# Mutating a minibinder against Fusobacterium ulcerans flavodoxin

The target is a flavodoxin from Fusobacterium ulcerans, a member of a family of small electron carriers. The site combines two aromatic patches, one around a pair of tryptophans and one around a tyrosine, with a glycine-rich loop and nearby charged side chains.

Target sequence: MKKLLLTLSFFLFTFSAFSTDNKPLTIYFSHTGNTEKVAEVIQKETGADIFRIETEKPYPRSYRETTEIVQEEFNKKYYPPLKISKLDSLSSYNTVFIGYPIWWGTMPMAVQNFIKQNNFEGKKIIPFCTHGGSEFGRSITELKEIASGADVLDNGFETRNAGSARTEEEIKRWIKSTL

The starting design is a helical minibinder of 70 residues: QDELERIFRNFSRRERRRIRRELRRLFGRAAEKRFEAADNSDDNGEAFNRLLAEFYRQNPDALYRFFFSQ

A model of the two together, with the target as the first chain:
């Protein structure tokens, strides 16, 4: 009687756990919406849950003002405060897309701040970025350093042109070959 | 002292090549050649970075899209 109950409980537990762990999570930061457009296509194609990194103090609309603020952040290694710095639900995901614009050749300090405050050990990280010509820059190297114990893919998705129908088709093909 | 030069110290030789390509696209071959000569100097990219800081300050609207993706 005890052996049969243990066997049935184990079978139900393993079946249930296998079913619930396949959904990816998309984590992203976006200032002007271009990185958000890529995240939206990923969500549409994969059914991923989505989480937006937001700074407590939003960056200004003015691009010139924003570049000055960000320049100071990088020079001082200042991590801007986040509205939500720890995502408790992260432990439920095995595959995580992480997306950002390229600023000064790498990811924003806000993205670094979020990654440092959360546990990515044992997770697959699939990077994506929007850029003005730098591709990923230094961001994948830095992502591997700060998301210690994660499997960070080298061949994420990068684009100069986030809003086009061609870019949407490129994202779809990339997802099929990546997943 | 220069905050821009401090940021630019983080750029690798590969990143400086991408910057030169963008400078050619925006400002033509003469600009690219100036930056190529600076990049081929014996310093650790200091001549390149100093020139880039001067160029950015004179042309911020032309260069910000490369450094700050939308």
């Amino acid at each position: 009687m005890k052996k049969l109950l243990l066997t049935l409980s184990f079978f139900l537990f393993t079946f249930s756990a296998f079913s619930t762990d396949n959904k990816p999570l998309t984590i992203y930061f976006s200032h002007t919406g271009n990185t958000e457009k890529v995240a939206e296509v990923i969500q549409k194609e994969t059914g991923a849950d989505i989480f937006r990194i937001e700074t407590e103090k939003p960056y200004p609309r003015s691009y010139r003002e924003t570049t000055e603020i960000v320049q100071e952040e990088f020079n001082k290694k200042y991590y801007p405060p986040l509205k939500i710095s720890k995502l408790d639900s992260l432990s439920s995901y095995n595959t995580v897309f992480i997306g950002y614009p390229i600023w000064w050749g790498t990811m924003p300090m806000a993205v670094q701040n979020f990654i440092k405050q959360n546990n990515f050990e044992g997770k697959k990280i699939i990077p994506f970025c929007t850029h003005g010509g730098s591709e990923f820059g230094r961001s994948i190297t830095e992502l591997k350093e700060i998301a210690s114990g994660a499997d960070v893919l080298d061949n994420g998705f990068e684009t100069r042109n986030a809003g086009s129908a061609r870019t949407e088709e490129e994202i779809k093909r990339w997802i099929k070959s990546t997943l | 002292q220069d905050e821009l030069e401090r940021i630019f110290r983080n750029f690798s030789r590969r990143e400086r090549r991408r910057i030169r390509r963008e400078l050619r696209r925006l400002f033509g071959r003469a600009a690219e050649k100036r930056f190529e000569a600076a990049d081929n100097s014996d310093d650790n990219g200091e001549a390149f970075n100093r020139l880039l800081a001067e160029f950015y300050r004179q042309n911020p609207d032309a260069l910000y899209r490369f450094f700050f993706s939308q």

Every structure and outcome here comes from a computational model and has not been checked by experiment. Each round mutates the working design, the best binder so far, and is compared with it.

## Round 1: E3Y/Q70L

We begin with E3Y/Q70L, which is predicted to diminish binding. In the binder's first helix, E3 hydrogen-bonds to target Q71 and N75, whereas tyrosine only rests against them. At the binder's tip, leucine turns a glancing contact into packing with target H31, T32, Y63 and T66. That gain may not cover the lost polar contacts, though neither mutation is tested alone. The starting design stays.

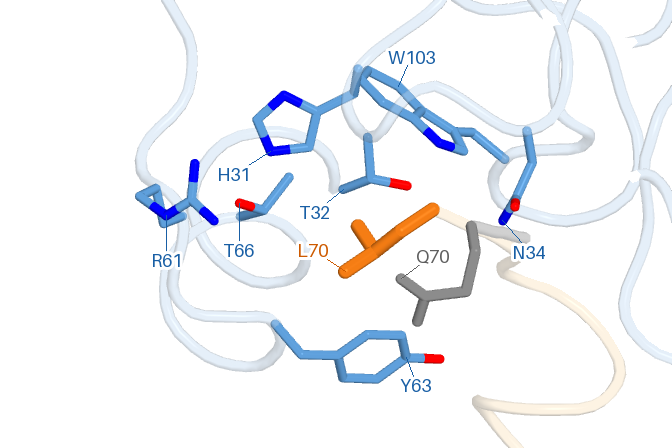
Q70L near target H31, T32, Y63 and T66, with the old side chain in gray, the new one in orange and target residues in blue. Each close-up shows one of several predicted models, with close polar atoms joined by dashes; some don't hold up in repeat predictions, and the text doesn't count them.

## Round 2: N10W/F68D

It would seem from the model that N10W/F68D leaves affinity far lower. Binder N10, in a loop, lies against target R138, while binder F68 nestles among target Y63, T67, V70 and W103. The variant cannot be placed reliably, so its contacts are unknown. A charge in that largely hydrophobic pocket is a plausible cause, as is tryptophan's bulk at position 10. Both are dropped.

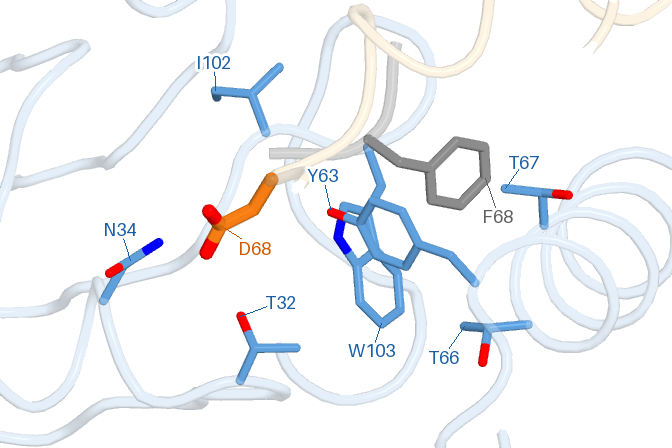
F68D laid onto the earlier pose, among target Y63, T66, T67 and W103.

## Round 3: E15H/R25D

With E15H/R25D, the complex is expected to form much less readily. Both positions are in the binder's second helix, where E15 makes a salt bridge with target R138 and R25 sits near the like-charged target R160. No dependable pose emerges. Aspartate ought to suit a neighboring arginine, so suspicion falls on the loss of E15's charge, without proof. The pair is discarded.

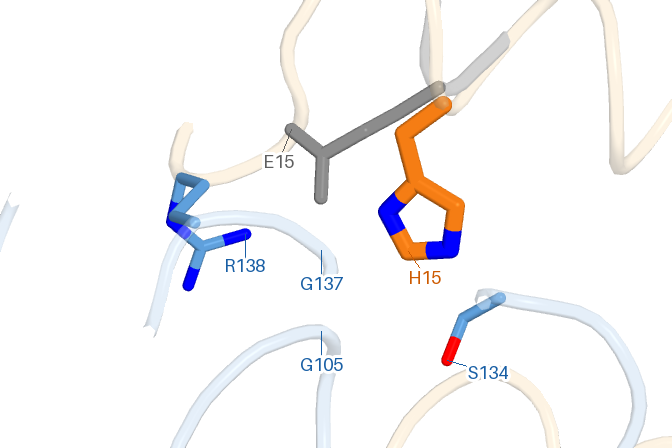
E15H laid onto the earlier pose, beside target G137 and R138.

## Round 4: Q70R

After Q70R, predicted affinity is about the same. The binder's terminal glutamine only brushes the target, while arginine hydrogen-bonds to target T32 and Y63. Such bonds at a chain end may do little more than replace bonds to water. Q70 stays.

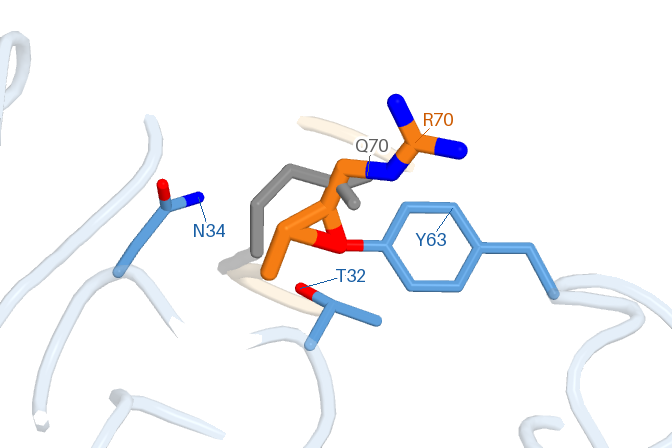
Q70R beside target T32, N34 and Y63.

## Round 5: F11H/Y56F

Computed affinity after F11H/Y56F is greatly reduced. Binder F11, in the loop after the first helix, packs against target W104 and R138. Histidine keeps only a hydrogen bond to R138, and binder E15 loses its salt bridge. In the fourth helix, position 56 touches target W104 with either ring. This points toward the loss of hydrophobic packing at 11, although the mutations are not separated. Neither is kept.

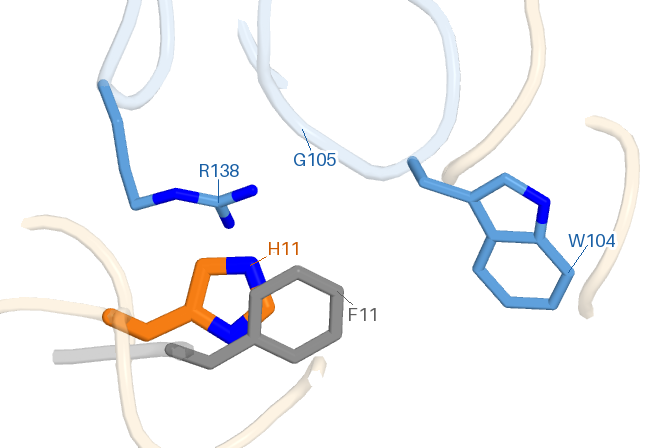
F11H near target W104, G105 and R138.

## Round 6: Y64R/S69D

The model marks Y64R/S69D as probably a better binder. In the binder's fifth helix, Y64 simply leans on target Y63. Arginine reaches further, packing against target Y63, R64 and T67 and hydrogen-bonding to T67, despite the like charge of the target's R64.

In the binder's tail, S69 hydrogen-bonds to target T130 and several backbone groups. Aspartate keeps the bond to T130 and the backbone pairing with target I102, gives up other backbone bonds and adds one to target N34. Elsewhere, binder F11 shifts from target W104 toward G105 and G137. Either mutation could drive the gain, and both enter the working design.

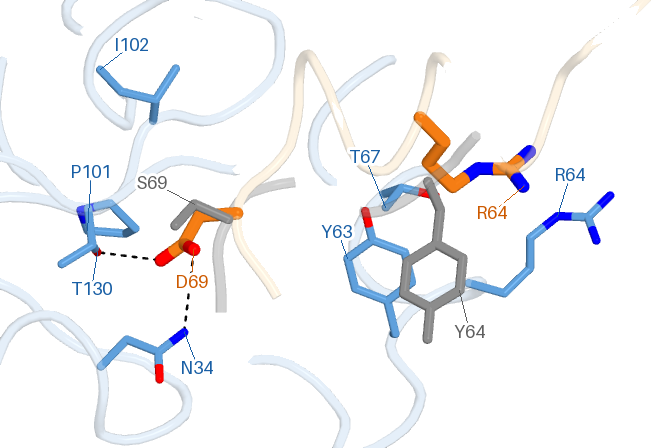
Y64R and S69D with target N34, Y63, R64, T67, I102 and T130.

## Round 7: D61E

Next comes D61E, which leaves modelled binding essentially unaffected. Binder D61, in the fifth helix, originally paired with target R64 but has no lasting target contact in the working design. The longer glutamate finds none either, which fits the outcome. D61 remains.

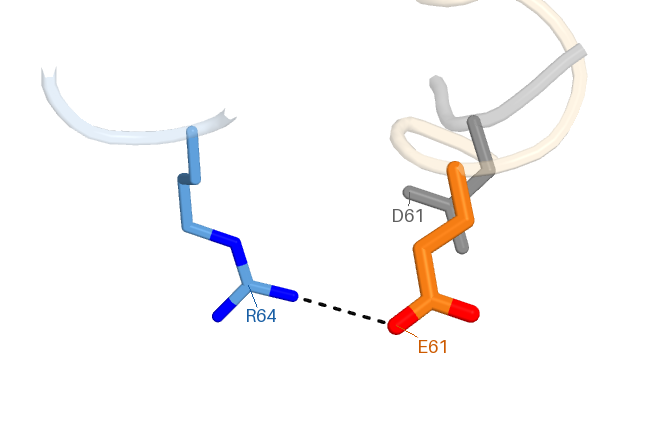
D61E near target R64.

## Round 8: F8Y/F68N

F8Y/F68N appears to lower predicted affinity. Binder position 8, in the first helix, only grazes target W104 with either ring. At binder position 68, asparagine gains a hydrogen bond to the backbone of target W104 but loses the packing against T66 and V70. A small polar group probably fills this pocket poorly, though F8Y may contribute. The working design stands.

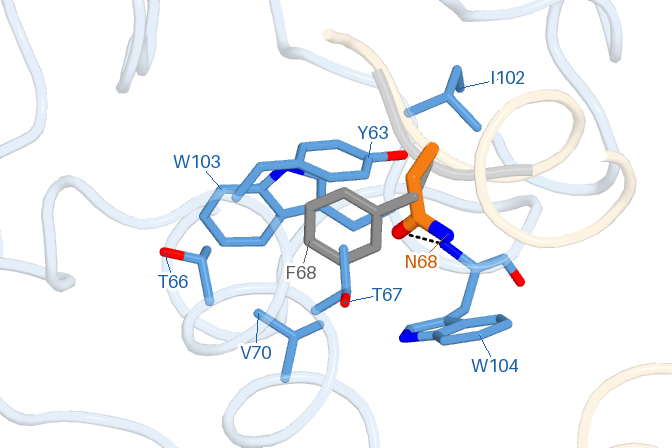
F68N among target Y63, T66, T67, V70, W103 and W104.

## Round 9: F11L/F67I

Upon F11L/F67I, the modelled complex forms far less readily. Binder F11 covers target G105, G137 and R138. Binder F67, in the fifth helix, packs against target W104 and pairs its backbone with W104 and G105. The variant has no trustworthy pose. Both replacements are hydrophobic, so flat ring shape may matter at one or both positions. The phenylalanines stay.

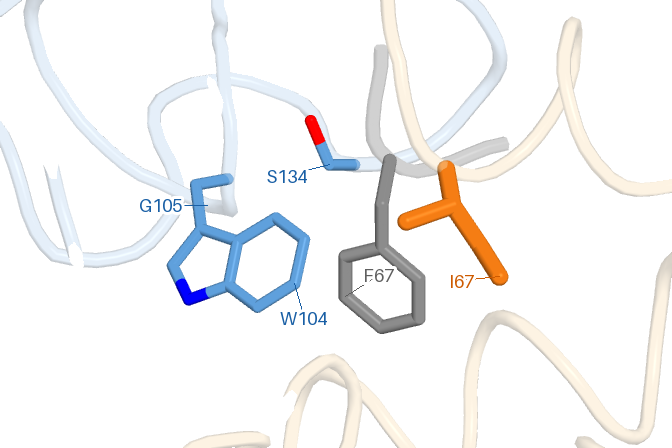
F67I near target W104, G105 and S134.

## Round 10: D69G

After D69G, the expected affinity is lower. Glycine preserves the binder's backbone pairing with target I102 but loses the hydrogen bonds to N34 and T130 and the packing against P101, T130 and H131. Removing the whole side chain may leave a gap and loosen the tail. D69 is retained.

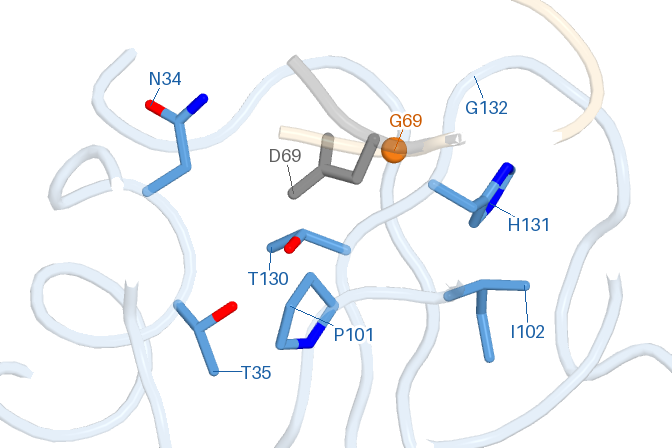
D69G among target N34, P101, I102, T130 and H131.

## Round 11: F11L/E15K

Predicted affinity after F11L/E15K falls sharply. Binder F11 and E15 both lie against target G137 and R138, and E15 also hydrogen-bonds to target T141. The model finds no convincing placement for the variant. Lysine would bring positive charge beside R138, but F11L also features in round 9's large loss, so the blame cannot be assigned. Neither is carried forward.

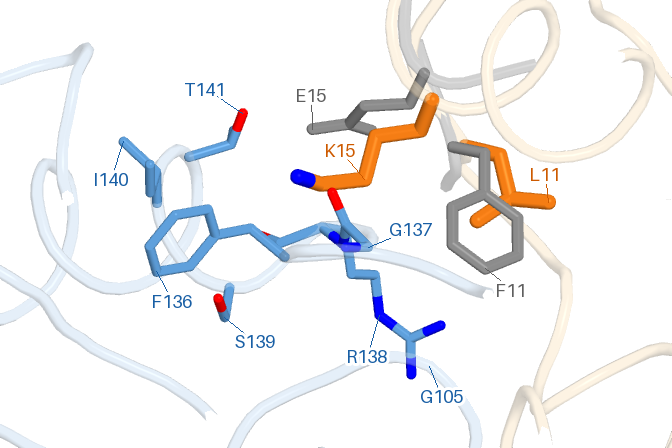
F11L and E15K laid onto the earlier pose, near target G105, G137, R138 and T141.

## Round 12: D69A

The model reads D69A as probably a neutral change. Alanine loses the hydrogen bonds to target N34 and T130, yet still packs against P101 and H131 and pairs with the I102 backbone. Set beside glycine, this suggests that a small side chain, filling space or steadying the backbone, matters more than aspartate's charge. With no gain, D69 stays.

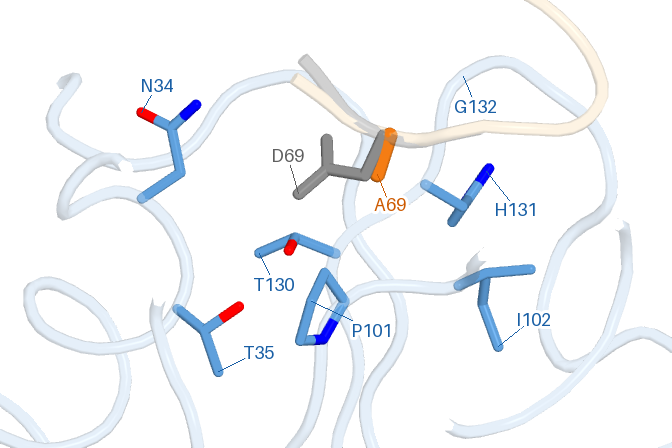
D69A among target N34, P101, I102, T130 and H131.

## Round 13: F68L

Here we examine F68L, and computed binding is about unchanged. Leucine loses touch with target W104 but keeps phenylalanine's packing against Y63, T66, T67, V70 and W103. Given the losses in variants carrying aspartate or asparagine here, the pocket seems to need hydrophobic bulk, aromatic or not. The working design keeps F68.

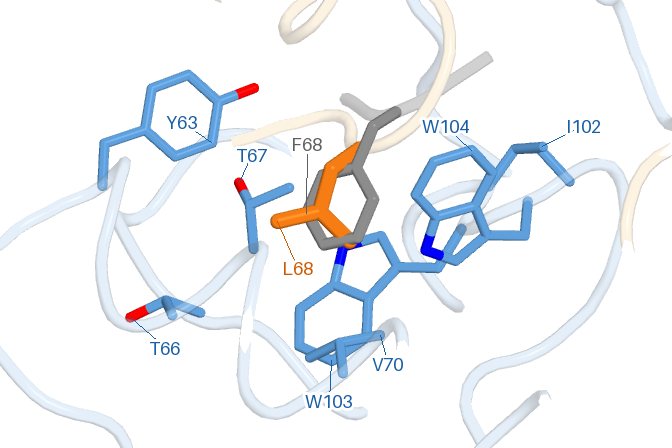
F68L among target Y63, T66, T67, V70, W103 and W104.

## Round 14: R24K/D69A

R24K/D69A would seem to leave predicted affinity where it was. Binder position 24, in the second helix, makes no persistent target contact as arginine or lysine. Alanine at 69 again gives up side-chain hydrogen bonds while holding on to target P101, I102 and H131, in agreement with round 12. Neither is adopted.

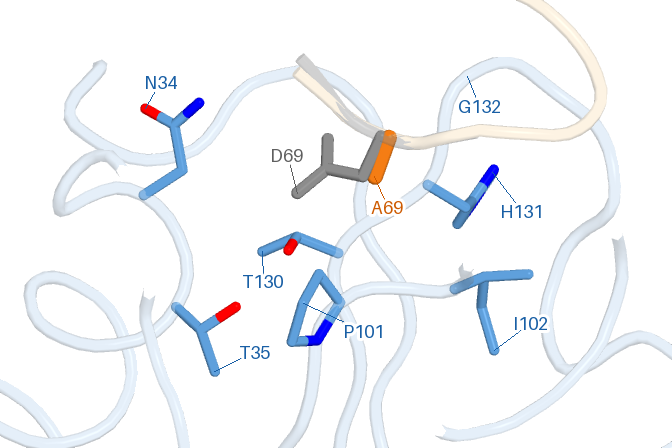
D69A, from the R24K/D69A variant, near target P101, I102, T130 and H131.

## Round 15: E22R

With E22R, the complex is predicted to form more readily. In the binder's second helix, E22 makes a salt bridge with target R160 but also sits close to the negative target E135. Arginine gives up the R160 bridge, packs against E135 and forms a salt bridge with it. Turning that repulsion into attraction likely explains the gain, and E22R joins the working design.

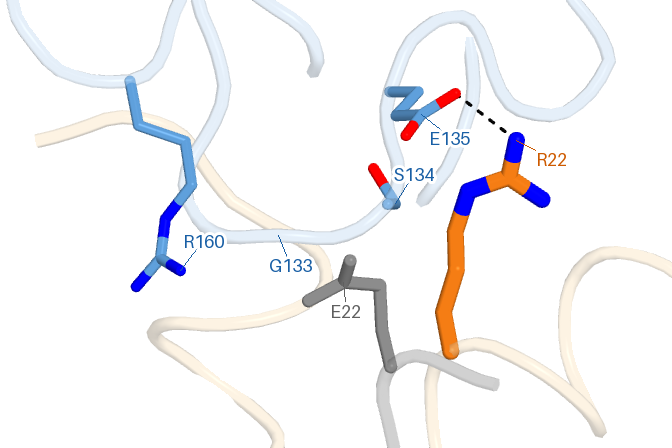
E22R with target S134, E135 and R160.

## Round 16: L4F/N10G

After L4F/N10G, modelled affinity is higher. In the binder's first helix, L4 touches target Q71 and W104, while phenylalanine touches only W104. At binder position 10, glycine loses asparagine's packing against target R138 but keeps the backbone hydrogen bond. The contacts alone do not explain the gain. Ring-to-ring packing or an easier loop turn could contribute, and both mutations are kept.

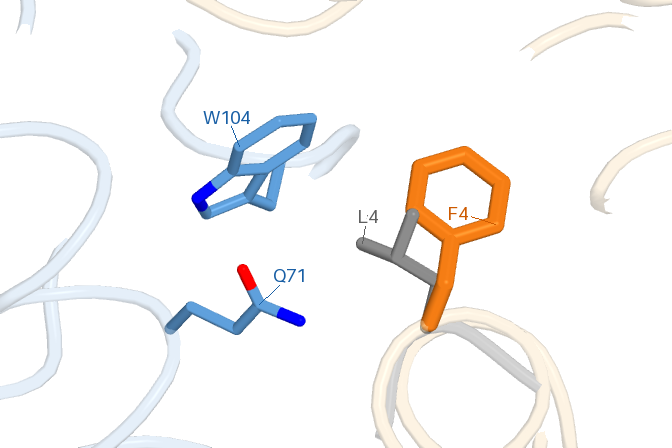
L4F beside target Q71 and W104.

## The resulting design

The best design overall carries L4F/N10G/E22R/Y64R/S69D. It is predicted to bind far better than the starting design, and the model is confident in its interface.

Final sequence: QDEFERIFRGFSRRERRRIRRRLRRLFGRAAEKRFEAADNSDDNGEAFNRLLAEFYRQNPDALRRFFFDQ

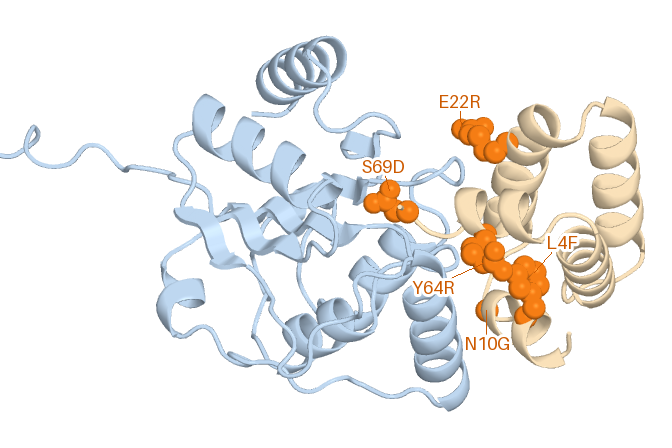
The final complex, with the target in pale blue, the binder in pale orange and side chains that differ from the start as orange spheres.

## What this target wants

The predictions favor a hydrophobic cluster around target W104, supplied by binder F4, I7, Y56 and F67, with backbone pairing from binder positions 66, 67 and 69 holding the tail in place. Binder position 68 favors phenylalanine or leucine in the pocket between target Y63, V70 and W103. Position 69 favors a small side chain, with alanine doing about as well as aspartate.

Around target R138, the model favors binder F11 and E15. Every variant replacing either fares far worse, though always with a second mutation present. The clearest single gain is binder R22 opposite target E135. Binder F4, G10 and R64 are favored too, but each only as part of a pair.

The predictions argue against polar residues at binder position 68, glycine at 69, and giving up the ring at 11 or the acid at 15, with weaker evidence against replacing F67. Conservative swaps at 24 and 61, or extra hydrogen bonds at 70, are expected to offer little.